Q: The target is a sulfotransferase family protein from Bacillaceae.

Target sequence: MGRNSPPNITSISFYISFMRRKTMNEKKVAIFLHIPKSAGSTLRSILKKNYDSQELRIGNREEMIESLKNLSKEEMEKIKCINGHVLFGIHDYLNERPYNYYTMLRDPIEHVISEYYFIVRKPNNISYEKVKSMSFEEFVLSEEFTGRTSNRQTFFISGGAKDAIEIAKENLKNYFSIVGITEMFDESIYLFAKELGWEDYYYKKKNVTKSRPSREDFPAHLIEIIKKNNELDIELYNYGKQLLEEKIENLGNKKRGKMEQFIQKQDRINKSTKN

Starting minibinder: ELVFTIEFEEELAKELLEALGLPIRISPYDDDELEGGDVRISNGIVTVTQYTDDDGSSYNMPYSEFRERIEKHPELKEEIQPFLDEMDALVEAE

Modelled complex:
């Protein structure tokens, strides 16, 4: 950053950290399928604490495919985790490495709201000028933005088809070891951590919450349009939530107590960070 | 295992990605602009990550390749020389 002078500390930071070795499921690749607007930046920060440079790959589908295809056999064998806006089916590019999928689903109505407000609050987003000229209702009804407003989660989980709810549900059941729920984020993180042997999974929220509307702030008729446009994602979300609740119920009293301790400590971290 | 991490603001991240021949835009799914990035090094392997608010992309290369590409960009090299010195020292210790 500095022009012929020492770097400005405020624009660059660095640190050295110790990363603990993981021993469980070392042969299986953990595939974190990140659906856009489902708390991915916070999850990514946790992944970086637990996987080193040779173990973790981050990227969207096209970049991930190209990256995986260009790995040597030695490099491929060191991969333990991949993460990004990838579709179900990315495992085909792991040279037959065994794998498990993980994801975070989100309330579909809140997801659509988040898509709009993400764009209109970022002047440098490519879609900013067009979407800023629309009301939220116009955005919801727009044919151009259907990919953001209609069954986007089913699209990712099914491997690229929005209308494939039965395939998506079958994939969640058979290929996803743990289905996280954004509205149950800390429970989801705890379960990921216990399965994958993460030792440091406390986090600081990356994007400090700004006031933004939620579903209760919109007219009922608009909410019903969003629901109609997202019937598959609603079914998928309810199914995923059921799967997660079953895993939590099966923890037993000791593990549930430890999960609650994590949640309480994480809540204190969240409050101190916002202050 | 020790990991050295350098975090960069948007402008330096863009310069670094261009010097390394890596793509700057990372997701067709959200059209988001680059917010920053980081460089991590461990066991002689460099990971360069760029990220937006919601998305990210990482790219791995040997430190020798990373160093060679930075050498071709003298102004960028000068800007990050203190970090290169730390990375050089870490690679030698490993």

A: All structures and effects of sequence changes here are computed predictions, not measurements.

Q: Does changing the binder with S42T and Y51D weaken or strengthen binding?

A: It strengthens predicted binding, and the pair enters the baseline. Y51 has no steady target contact, whereas D51 forms salt bridges with target R44 and K48. On the neighbouring strand, S42 only grazes target D52, while T42 rests against it. Matching the positive patch plausibly helps, though neither change is tested alone.

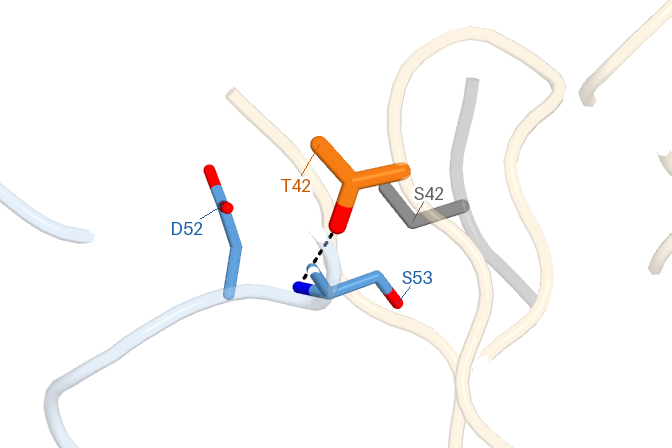
S42T beside target D52 and S53, with the old side chain gray, the new one orange and target residues blue. In every panel, a dashed line is a polar contact in that particular model; only those that persist from model to model count as bonds in the text.

Q: Would P28T with S57I be a gain or a loss for binding?

A: A predicted loss, so the baseline stays. Binder P28 lies against target N60, which threonine hardly reaches. Binder S57 hydrogen-bonds to target E63; isoleucine instead presses against E63 and G59, probably a poor trade beside a charged group.

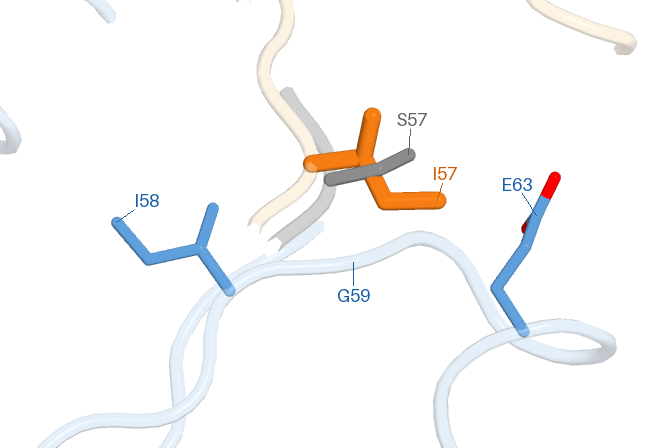
S57I with target I58, G59 and E63.

Q: Would ordering E33P give me a better binder than I have now?

A: Yes, a better one by prediction, and it joins the baseline. Both side chains touch target N124, so the local contact doesn't explain the gain. Proline may stiffen this binder loop or ease repulsion among its acidic residues.

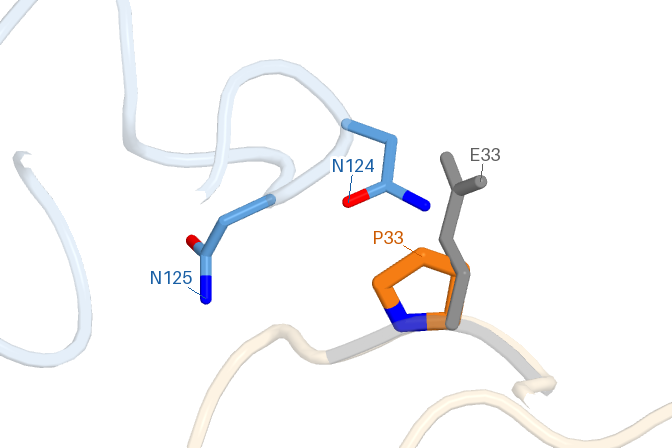
E33P near target N124 and N125.

Q: In your opinion, do D32N and D38E push affinity up or down?

A: Far down, as modelled, and neither is kept. Binder D32 contacts target F118 and forms a salt bridge with K122; asparagine trades these for a hydrogen bond to target N125. The longer E38 retains the salt bridge to target K48. Either the lost charge or the extra length could be responsible.

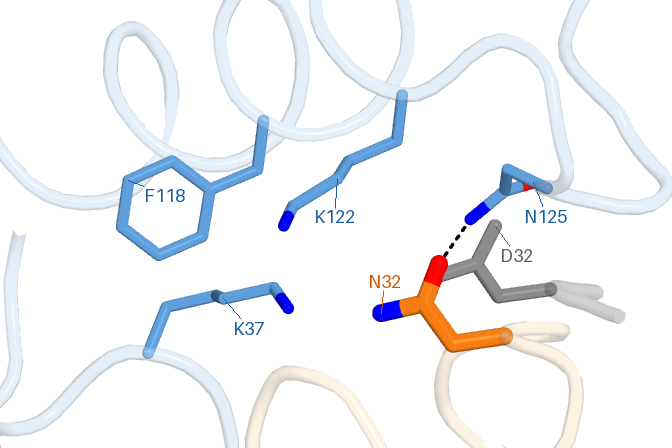
D32N among target K37, F118, K122 and N125.

Q: Does D38Q alone weaken or strengthen binding?

A: It greatly weakens predicted binding and is dropped. The aspartate's salt bridge to target K48 disappears, and glutamine only brushes K48 and Y15. Charge seems important on this binder strand, though D38E leaves open whether length matters too.

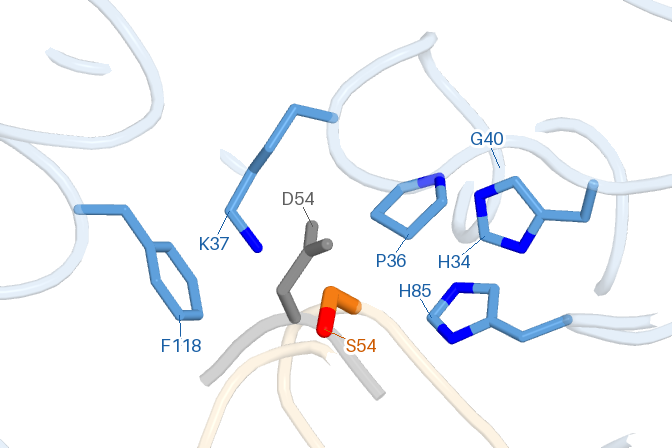
D38Q with target Y15 and K48.

Q: Would that be the order of the steps, with D38Q directly after that pair?

A: No, D54S comes next, followed by I26H with I41Q, and only then D38Q, all against the same baseline. D54S is a predicted loss and is not kept. In its binder loop, D54 forms a salt bridge with target K37 and hydrogen-bonds to the K37 backbone and H85. Neutral serine merely skims them, suggesting that this site favors a carboxylate.

Q: Would I26H with I41Q be a gain or a loss?

A: A predicted loss, leaving the baseline unchanged. Binder position 26 touches target I126 either way, and position 41 stays at the fringe of target S53. Histidine may suit the hydrophobic I126 less well, and elsewhere binder D32 switches its salt bridge from target K122 to K37.

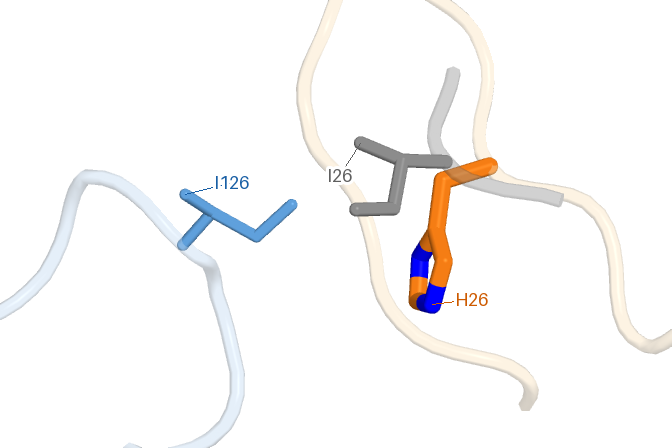
I26H beside target I126.

Q: Returning to D38Q, would ordering it give me a better binder?

A: No, a far worse one by prediction. Beyond the missing salt bridge, binder T49 loses contact with target K48, and binder T42 loses its hydrogen bond to the target S53 backbone.

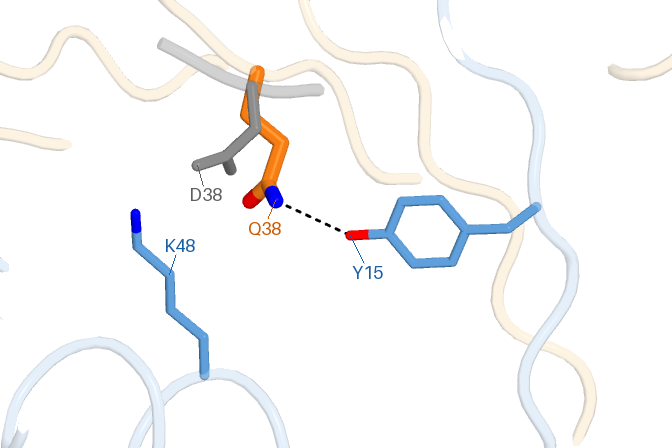
D38Q with target Y15 and K48.

Q: I'd welcome your view on whether V3F, D30N and D53F push affinity up or down.

A: Far down in the prediction, so all are discarded. Binder V3 has no steady contact, but D30 and D53 form salt bridges with target K37 and K122, respectively. Removing those charges may be costly, but the variant cannot be placed reliably, so its contacts are unknown.

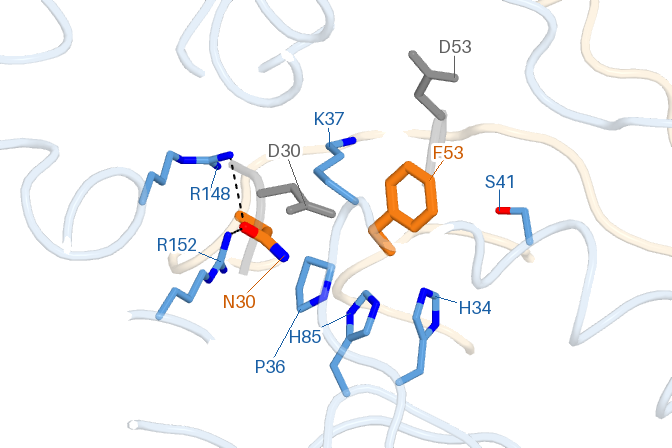
D30N and D53F, with target residues including K37, H85, R148 and R152.

Q: Do Y29L, D31G and T47A weaken or strengthen binding?

A: They strengthen modelled binding and enter the baseline. Binder L29 keeps tyrosine's contacts with target H85 and F156. G31 gives up a salt bridge to target R148 but retains the backbone bond to I126 and adds one to N125. A47 still touches target S53, without threonine's hydrogen bonds. Glycine may let the loop settle, but no single change can be credited.

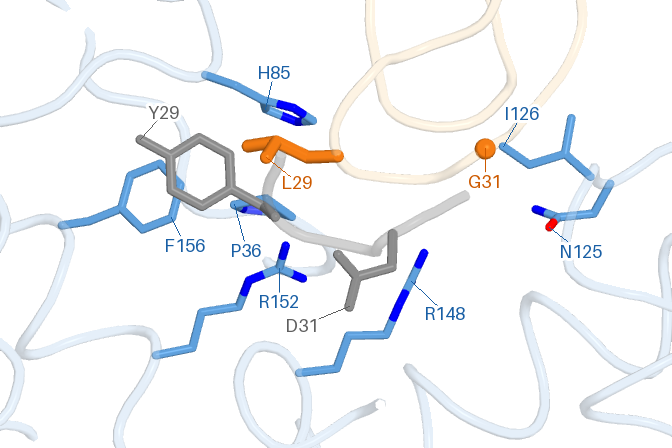
Y29L and D31G, with target residues including H85, N125, I126, R148 and F156.

Q: Would F4S, G56A and S57T be a gain or a loss?

A: A computed loss, and the baseline stands. Binder F4 lies against target F14 and I16, while serine finds no steady partner, and nearby backbone bonds to target Y15 and M19 vanish. A56 gains contact with target R44, and T57 keeps the hydrogen bond to target E63. Losing the hydrophobic ring is the likeliest cause, though it isn't isolated.

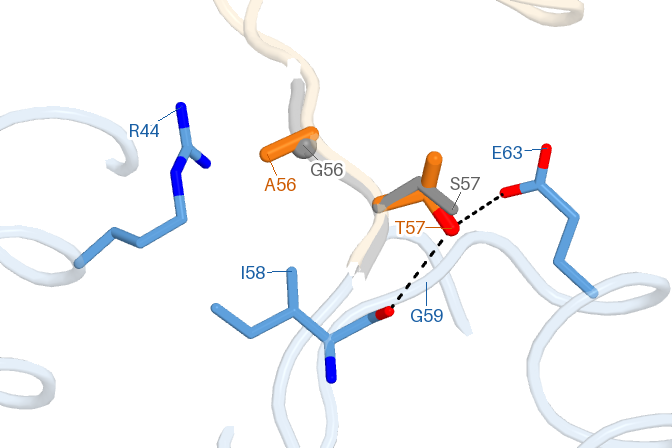
G56A and S57T with target R44, I58, G59 and E63.

Q: Would ordering F8S give me a better binder?

A: No, it is expected to be far worse, so F8 stays. The ring only grazes target S11, and serine makes no steady contact. Yet the binder's first strand loses backbone bonds to target S17 and M19, so F8 may support that strand's position indirectly.

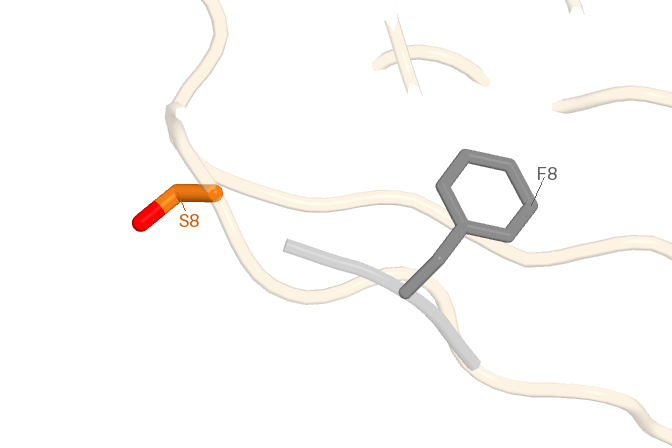
F8S, with the old binder laid onto the new pose and no target residue near enough to draw.

Q: Do you think D55N pushes affinity up or down?

A: Down, as predicted, and it is dropped. Asparagine keeps the backbone bond to target R44 and still touches H85, but loses the hydrogen bond to that histidine. With the shape so similar, aspartate's charge or better hydrogen-bond acceptance probably matters.

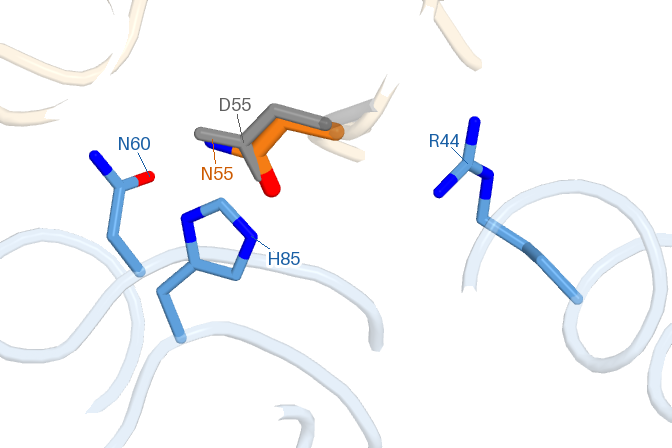
D55N near target R44, N60 and H85.

Q: Does the step with L12F, I45V and N60F weaken or strengthen binding?

A: It strengthens predicted binding and becomes the baseline. The changed residues keep their respective target partners, I12, Q54 and R57, although F60 loses asparagine's hydrogen bond to the target S53 backbone. The rings may cover hydrophobic I12 and the flat end of R57 better, but their contributions aren't separated.

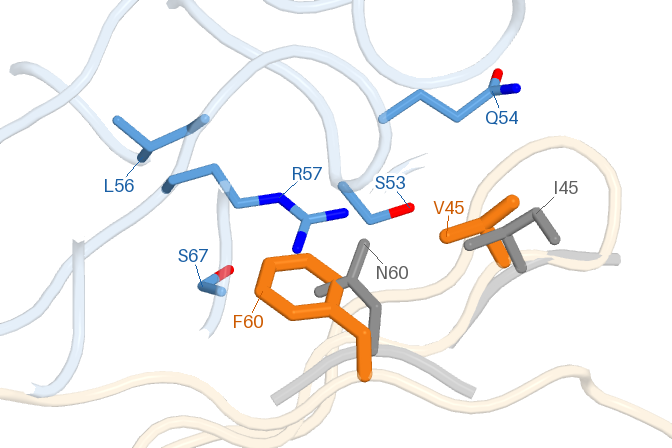
N60F and I45V, with target residues including S53, Q54 and R57.

Q: Would T42G with F60Q be a gain or a loss?

A: A modelled loss, so neither is kept. Glycine removes the binder's side-chain contact with target D52 and may loosen its strand. Q60 still touches target R57 and adds hydrogen bonds to it and to the S53 and L56 backbones. Extra hydrogen bonds need not mean a better design.

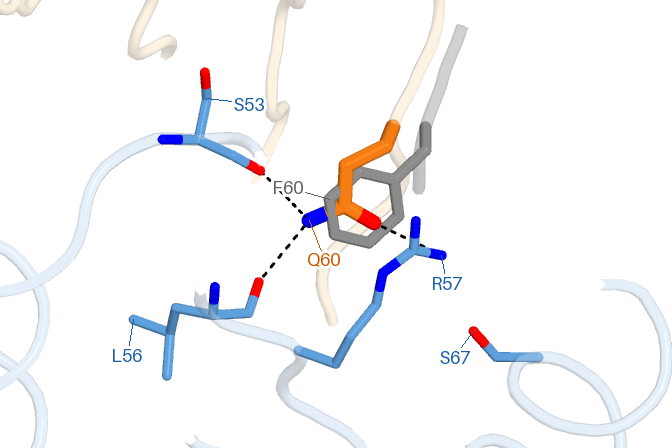
F60Q with target S53, L56, R57 and S67.

Q: Would ordering E15T, D51T and G56R give me a better binder?

A: No, a far worse one by prediction, with no dependable placement on the target. In the baseline, binder E15 has no steady contact, D51 pairs with target R44 and K48, and G56 sits near R44. Removing an acid and adding a bulky positive residue plausibly conflicts with that patch.

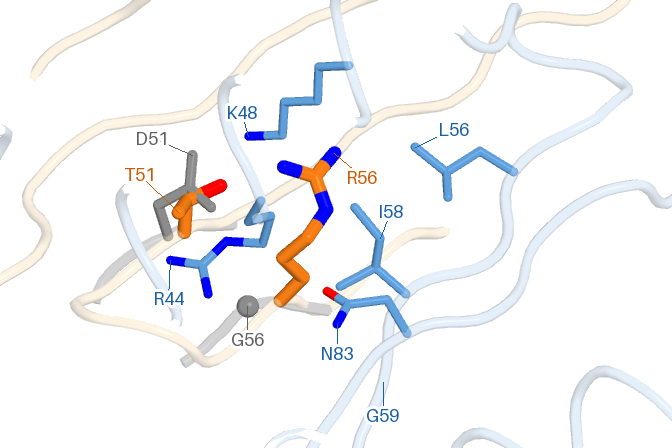
G56R and D51T laid onto the earlier design's pose, with target residues including R44, K48 and I58.

Q: Which design is best overall?

A: The baseline carrying L12F, Y29L, D31G, E33P, S42T, I45V, T47A, Y51D and N60F. It is predicted to bind far better than the start, with a confidently modelled interface.

Final sequence: ELVFTIEFEEEFAKELLEALGLPIRISPLDGDPLEGGDVRITNGVVAVTQDTDDDGSSYFMPYSEFRERIEKHPELKEEIQPFLDEMDALVEAE

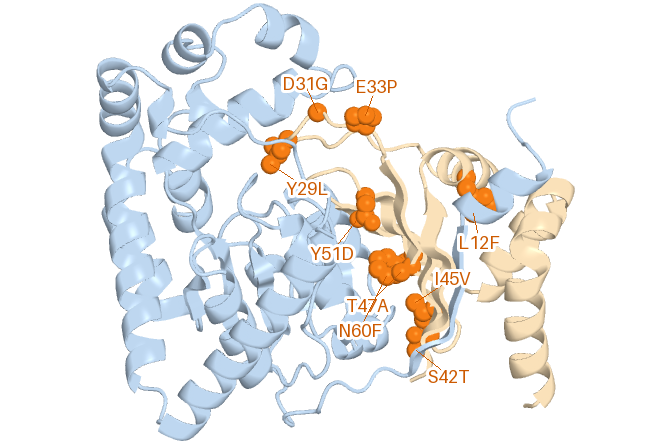
The final complex, with the target pale blue, the binder pale orange and changed side chains as orange spheres.

Q: What does this target want from a binder?

A: The predictions favor aspartates facing its basic residues: binder D38 and D51 at target K48, with D51 also reaching R44; D30 and D54 at target K37; D32 and D53 at target K122; and D55 beside target H85.

They also favor a first strand paired with the target's backbone from S11 to M19, with binder F4 and F8 retained. Phenylalanines at binder positions 12 and 60, leucine at 29 and threonine at 42 do well in combination, and proline at 33 helps alone. A hydroxyl at 57 appears to suit target E63. They disfavor neutralizing those aspartates, shrinking the first strand's aromatics and, more tentatively, placing positive bulk near target R44.